Client: How does a helical minibinder grip a largely greasy site with charged residues along its edge and a proline-rich loop at one end? My target is the vertebrate Protein C10.

Target: MSSLQRTAPASQAVSLPLEQVKEALGEVLNALQSPTGSARLEEARENSGNDLGKVLQLLLPAAVQIQQEVLQNYGFSADGEGVLRFARLVKSYESQDPEIAAMSSKLKSFFLPPLPLPPHAGLSAPSS

Starting binder: NLLPSAELATARAMLFELQEIYDELLDRFEELKKAGATAGAKIVEKYIEQLEKFMVEFIKENQ

Computed backbone of the complex, before any changes:
Amino acid sequence: MSSLQRTAPASQAVSLPLEQVKEALGEVLNALQSPTGSARLEEARENSGNDLGKVLQLLLPAAVQIQQEVLQNYGFSADGEGVLRFARLVKSYESQDPEIAAMSSKLKSFFLPPLPLPPHAGLSAPSS
Amino acid sequence: NLLPSAELATARAMLFELQEIYDELLDRFEELKKAGATAGAKIVEKYIEQLEKFMVEFIKENQ
């Protein structure tokens, strides 16, 4: 028999293997980093200053739309529900795969200003 | 009574992302407080306040 598996090109409800989630997440990041996507994010961030609410008001709808368009190629519904299901699936893999965690963090960075980092370990262990 | 529509489905996806961002801000705030990085913690606290205000308005507009 063939190695047939449920493919998801026509179905809205999908459970993707980890490697396909990684591929889809990469395509989402590519779209957000495209000339159009990155320009929209950069412009909104500049127009909002450091006001996170204004950034999100301007960027979040556009980012969801971009994700919808990419995720259709992976069998998710062509609406916000497909984006929601994908986001939950990514969340489920974040603790298992450091690469997915890094990609998810990069996705969030499009909505966040640079955050202060904690001092590493909080230790200033003296050198000898 | 909330019927599936393009706007409702989009709002649900946005709310999920807002919650993820909120959790990340809270985690960073806690890390900075534990490390005694008071200036950094205040910066993150300001973002948390902005996000909370936005989420309240967002939920009101999408009920």

Consultant: In principle, by covering nonpolar surface without stranding polar groups. Every structure and binding outcome here is a prediction, with no measured affinity behind it.

Client: Would Glu24Lys/Glu31Asp in the binder count as affinity maturation?

Consultant: No, it erodes predicted affinity. On the first helix, Glu24 forms a salt bridge with target Lys108; lysine instead hydrogen-bonds to target Ser105, and binder Glu20 loses its bridge to Lys108 too. Like charges may be to blame. Either acid at 31 only grazes target Pro118.

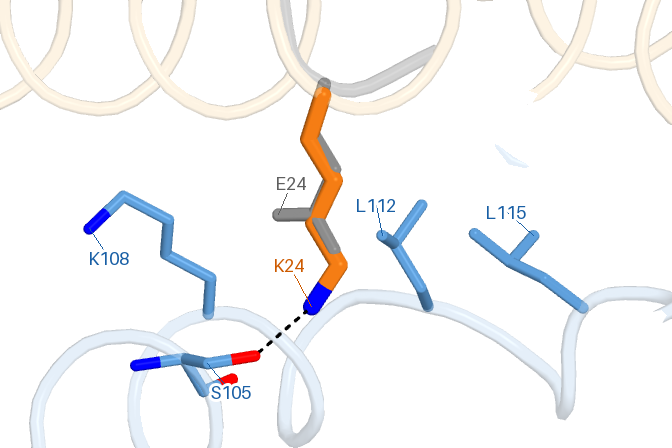
Glu24Lys near target Ser105 and Lys108, with the old side chain gray, the new orange and target residues blue. These views use one predicted model apiece and draw its polar contacts as dashes; the text follows the consensus of the predictions, so the two can differ.

Client: Is Ala13Asn/Leu51Tyr harmful or helpful to the complex?

Consultant: Harmful, as modelled. Ala13 nestles against target Gly80, Val83 and Leu84, whereas asparagine rests on target Val64, perhaps too large and polar for the original spot. On the second helix, Tyr51 gains contact with target Leu56, but other binder contacts slip.

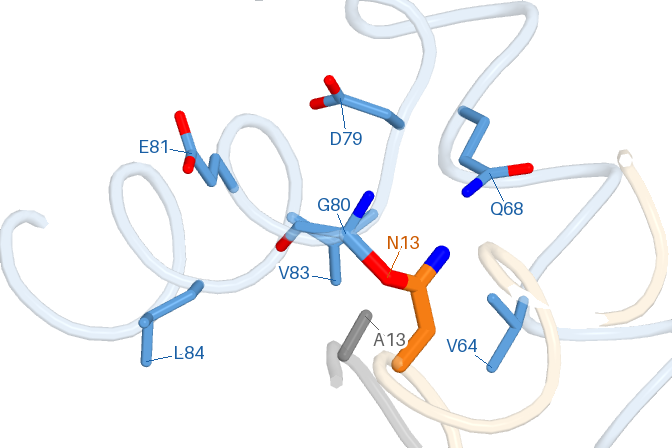
Ala13Asn among target Val64, Gly80, Val83 and Leu84.

Client: Does the binder attach better after Arg12Pro/Glu24Lys?

Consultant: No, it is predicted to attach less well. Lys24 again forfeits the salt bridge, now leaning on target Leu112. Position 12 nearly leaves target Leu84, and binder Ala9 and Ala13 lose target Gly80, plausibly because proline distorts the helix.

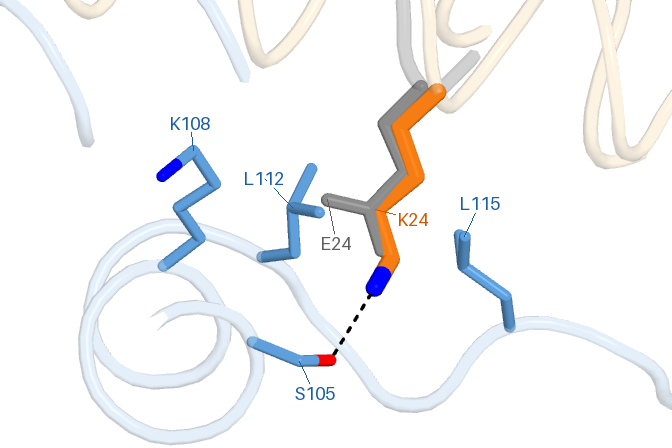
Glu24Lys beside target Lys108 and Leu112.

Client: Would I regret ordering Glu17Asn/Lys46Leu?

Consultant: Probably; computed binding gets worse. Glu17 brushes target Leu60, Lys108 and Phe111, and asparagine brushes target Leu60 and Val64. Position 46 loses a faint touch on target Asn50. Such marginal contacts leave the decline unexplained.

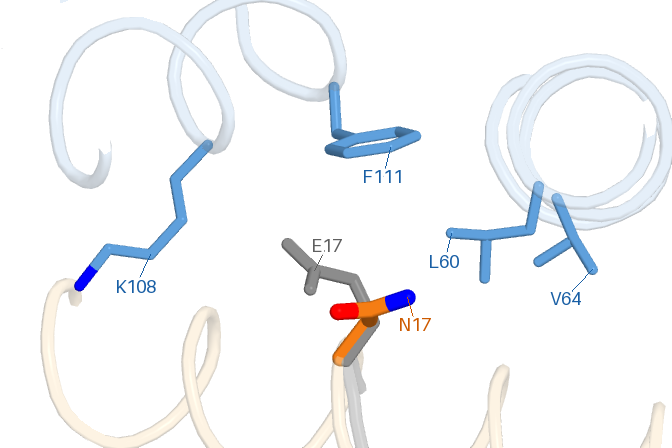
Glu17Asn with target Leu60, Val64, Lys108 and Phe111.

Client: Does Thr10Asn/Glu24Gln mature affinity?

Consultant: No, predicted affinity stays flat. Position 10 trades packing on target Val64 for hydrogen bonds to target Gln68 and the Gly80 backbone, while Gln24 gives up the salt bridge. These may cancel, or neither may matter much.

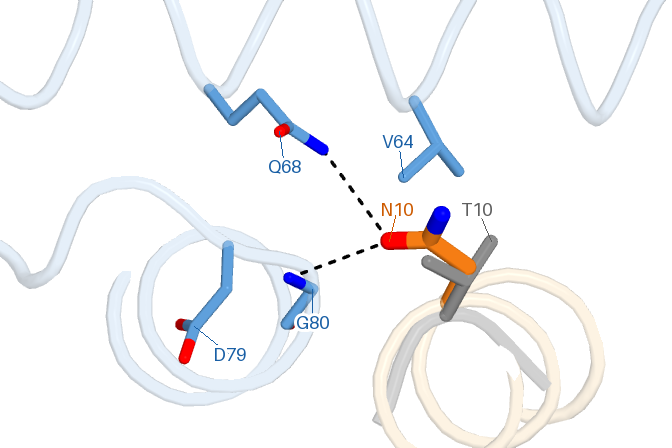
Thr10Asn near target Val64, Gln68 and Gly80.

Client: Does Arg28Gln/Gln50Met help or harm?

Consultant: It harms the modelled complex. Arg28 lies against target Leu115 and hydrogen-bonds to the Pro116 backbone; the shorter glutamine hardly reaches that loop. Met50 keeps contact with target Leu52 but loses the hydrogen bond to its backbone. Either missing bond could matter.

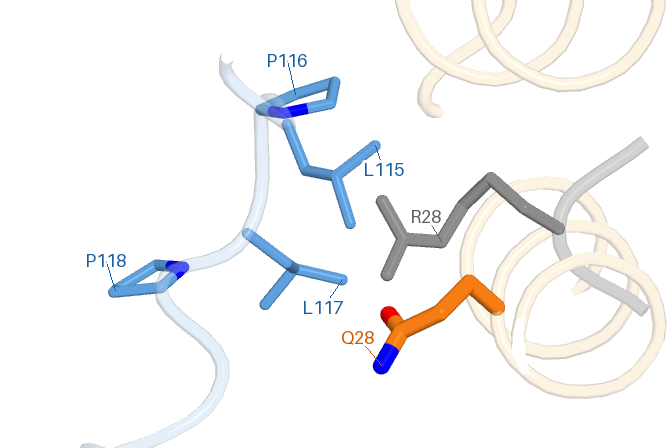
Arg28Gln alongside target Leu115, Pro116 and Leu117.

Client: Is attachment better with Met14Gln/Lys42Arg?

Consultant: No, it is expected to be about as before. Met14 covers target Leu60 and Pro61, and the similarly long glutamine retains Leu60. Position 42 has no lasting target contact either way, so the starting binder remains the working design.

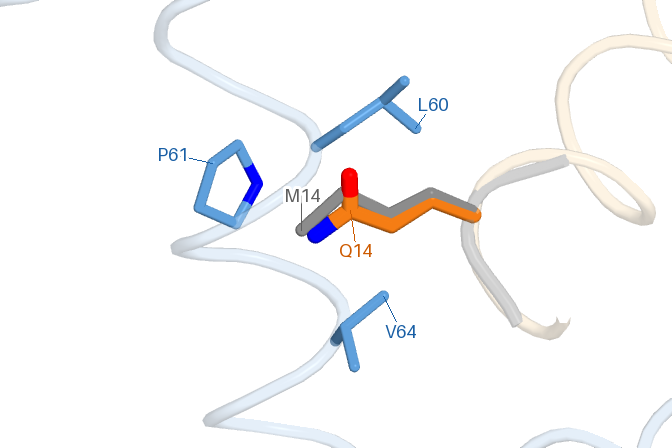
Met14Gln next to target Leu60 and Pro61.

Client: Is Glu17Phe/Tyr47Lys an order I'd regret?

Consultant: No, predicted binding improves greatly, and this becomes the working design. Phe17 packs against target Val83, replacing a loosely engaged acid in greasy surroundings. Lys47 keeps tyrosine's contacts with target Leu52 and Pro113, drops Leu115 and hydrogen-bonds to the target Asn50 backbone. Burying an aromatic ring is an attractive explanation, but neither mutation is tested alone.

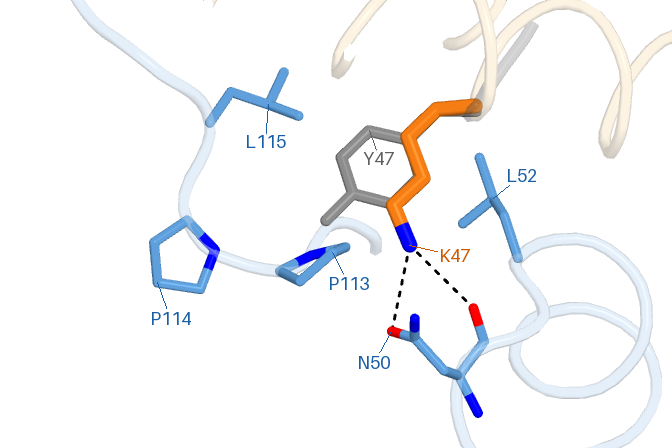
Tyr47Lys with target Asn50, Leu52, Pro113 and Leu115.

Client: Would you call Pro4Ser/Thr10Met affinity-maturing?

Consultant: Yes, it matures predicted affinity, and both mutations join the working design. Thr10 now only skims target Val64 and Gly80, whereas methionine settles onto target Pro61 and Val64. Its longer nonpolar chain probably suits that patch, though position 4, in a loop without steady target contact, could contribute indirectly.

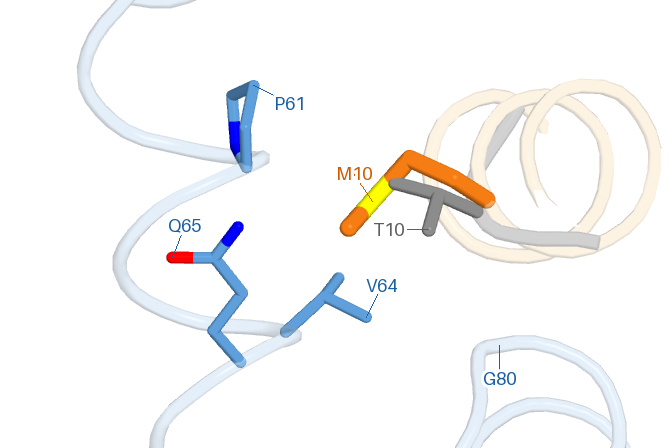
Thr10Met near target Pro61, Val64 and Gly80.

Client: Is Met14Gln/Glu24Ile helpful or harmful?

Consultant: Neither; it is roughly neutral in the predictions. Gln14 preserves contact with target Leu60 and Pro61. Ile24 keeps target Leu112 and replaces the salt bridge to Lys108 with packing, suggesting that nonpolar contact can stand in for the charge pair.

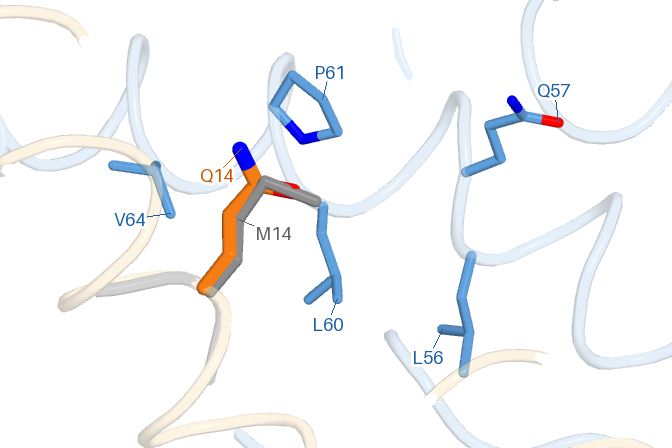
Met14Gln beside target Leu60 and Pro61.

Client: Does Met14Gln/Gln50Gly make the binder hold on better?

Consultant: No, the computed hold is weaker. Gln14 keeps methionine's partners, but Gly50 abandons target Asp51 and Leu52, including the backbone hydrogen bond, and binder Lys47 loses target Asn50 and Leu52. Since Met14Gln is tolerated elsewhere, I suspect glycine, which also destabilizes helices.

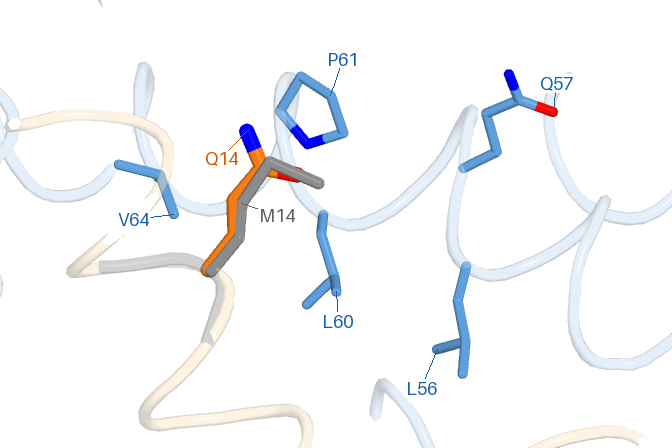
Met14Gln with target Leu56, Leu60 and Pro61.

Client: Would I be sorry to order Ala6Arg/Met14Gln?

Consultant: Not really; predicted binding is essentially unchanged. Unlike alanine, Arg6 reaches the target, hydrogen-bonding to the Ala78 backbone. Gln14 keeps target Leu60 and Pro61, though binder Met10 loses Pro61. A peripheral hydrogen bond competes with water and may earn little.

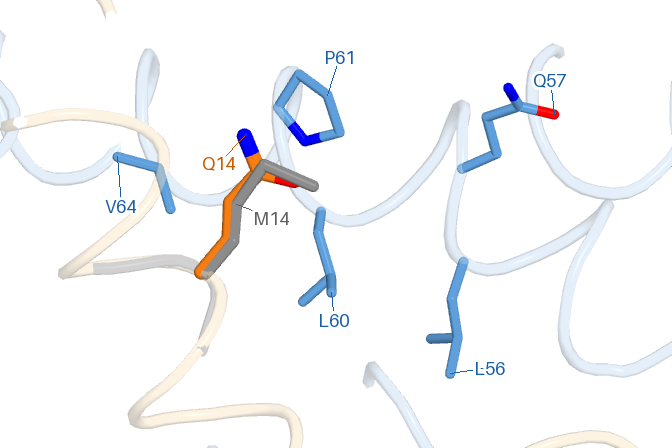
Met14Gln near target Leu60, Pro61 and Val64.

Client: Does affinity mature with Met14Gln/Phe54Leu?

Consultant: No, predicted affinity falls sharply. Gln14 again preserves its contacts. Phe54 lies over target Gly53 and Gln57; leucine keeps Gly53 but shifts toward target Leu52 and Leu56, and contacts along the binder's first helix rearrange. The lost ring is the likelier cause, since glycine leaves a flat surface suited to an aromatic face.

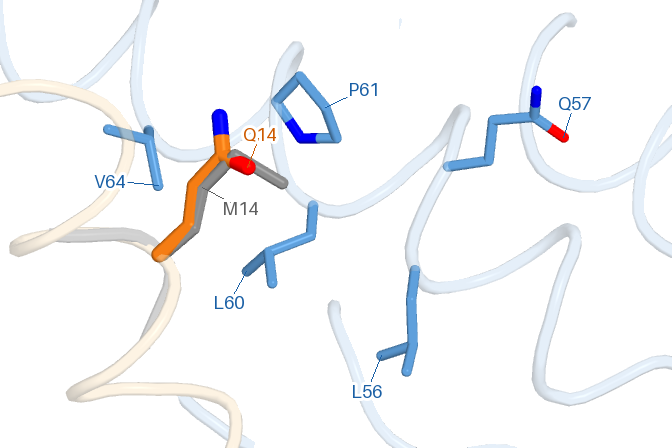
Met14Gln alongside target Gln57, Leu60 and Pro61.

Client: Is the complex helped or harmed by Glu30Arg/Lys46Arg?

Consultant: Neither; the modelled effect is about neutral. Neither position engages the target steadily before or after, which probably explains why even a charge reversal passes unnoticed.

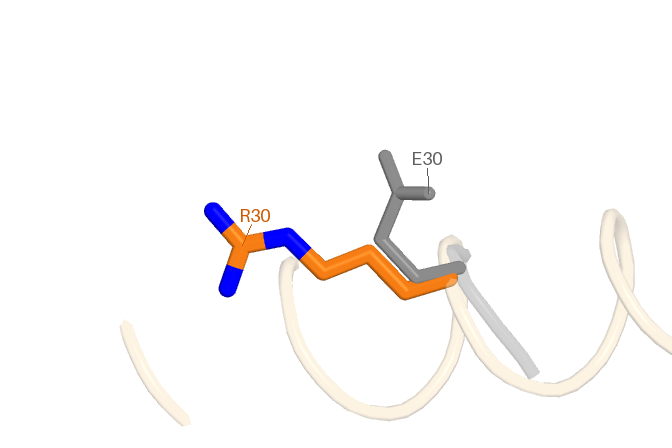
Glu30Arg, with no target residue close enough to draw.

Client: Does Leu8Arg/Ile21Leu improve attachment?

Consultant: No, predicted attachment weakens. Position 8 stays clear of the target. Ile21 touches target Leu56 and Phe111; leucine exchanges Phe111 for Leu112, and binder Lys47 and Gln50 shed contacts. Side-chain branching may matter here, although Arg8 could act indirectly.

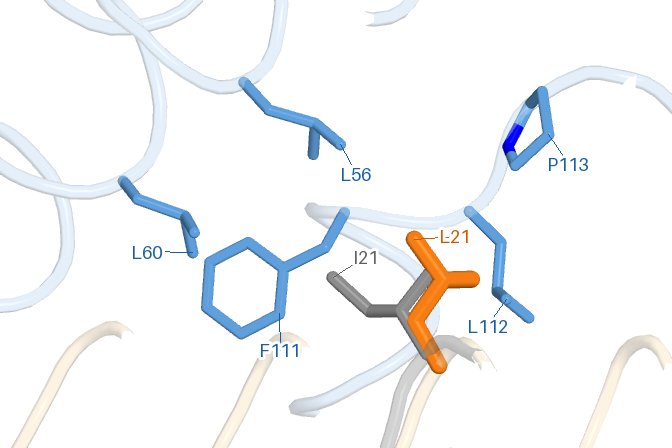
Ile21Leu among target Leu56, Phe111 and Leu112.

Client: Would ordering Arg12Ile/Leu32Glu be cause for regret?

Consultant: Probably; predicted binding is far worse, with no reliable bound arrangement to inspect. In the working design, Arg12 rests on target Leu84, despite the like charge of target Arg88 nearby, and Leu32 covers target Pro116 and Pro118. An acid would suit those nonpolar rings poorly, but that is inference, and Ile12 may share the blame.

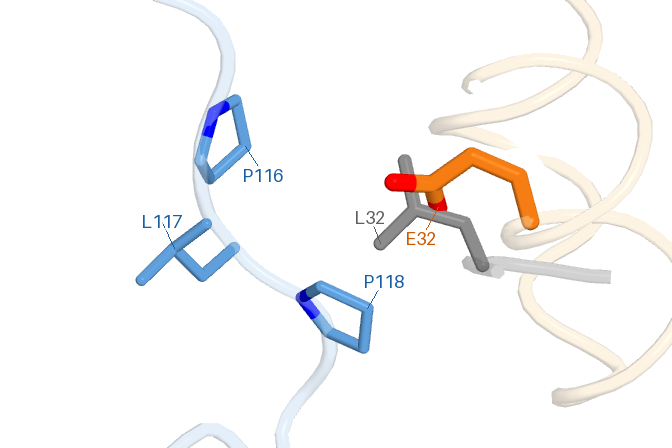
Leu32Glu by target Pro116, Leu117 and Pro118.

Client: Is Arg12Lys/Lys47His an affinity-maturing change?

Consultant: No, computed affinity holds level. Lys12 only grazes target Leu84. His47 retains target Leu52 and Pro113 but loses the bond to the Asn50 backbone, so that bond looks dispensable.

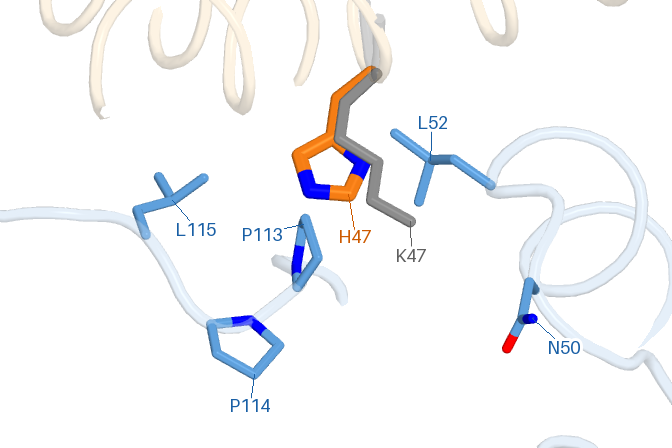
Lys47His with target Asn50, Leu52 and Pro113.

Client: Which candidate is best overall?

Consultant: The working design, carrying Pro4Ser/Thr10Met/Glu17Phe/Tyr47Lys, has a confidently modelled interface and is predicted to bind far better than the start.

Its sequence: NLLSSAELAMARAMLFFLQEIYDELLDRFEELKKAGATAGAKIVEKKIEQLEKFMVEFIKENQ

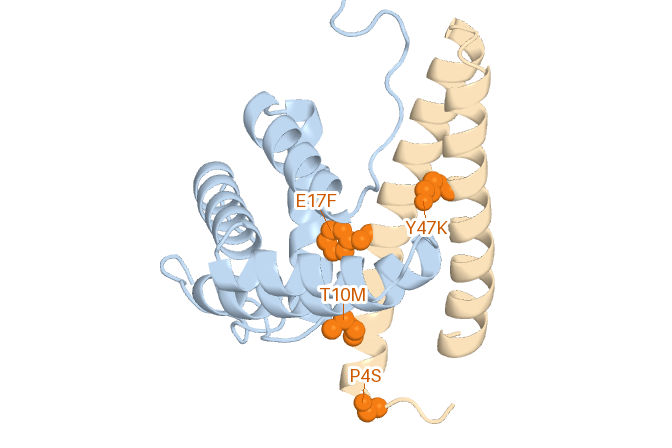
The final complex, target pale blue and binder pale orange, with side chains that differ from the start as orange spheres.

Client: What does this target want from a binder?

Consultant: The predictions favor a nonpolar stripe along the binder's first helix: long Met10, small Ala13, branched Ile21 and aromatic Phe17, which in this design touches target Leu60, Val64, Val83 and Phe111. They also favor Leu32 against the target's prolines and Phe54 over target Gly53, with Arg28 and Gln50 donating hydrogen bonds to target backbone. Binder Phe16 on target Leu84 and Ala87, and Glu20 between target Lys91 and Lys108, contribute contacts but are never varied.

There is latitude for glutamine at binder position 14, glutamine or isoleucine at 24, and histidine at 47. The predictions argue against lysine at 24, proline or glycine within the contact helices, asparagine at 13 or 17, an acid at 32 and losing the ring at 54. Because the mutations come in pairs, each of these preferences remains an inference.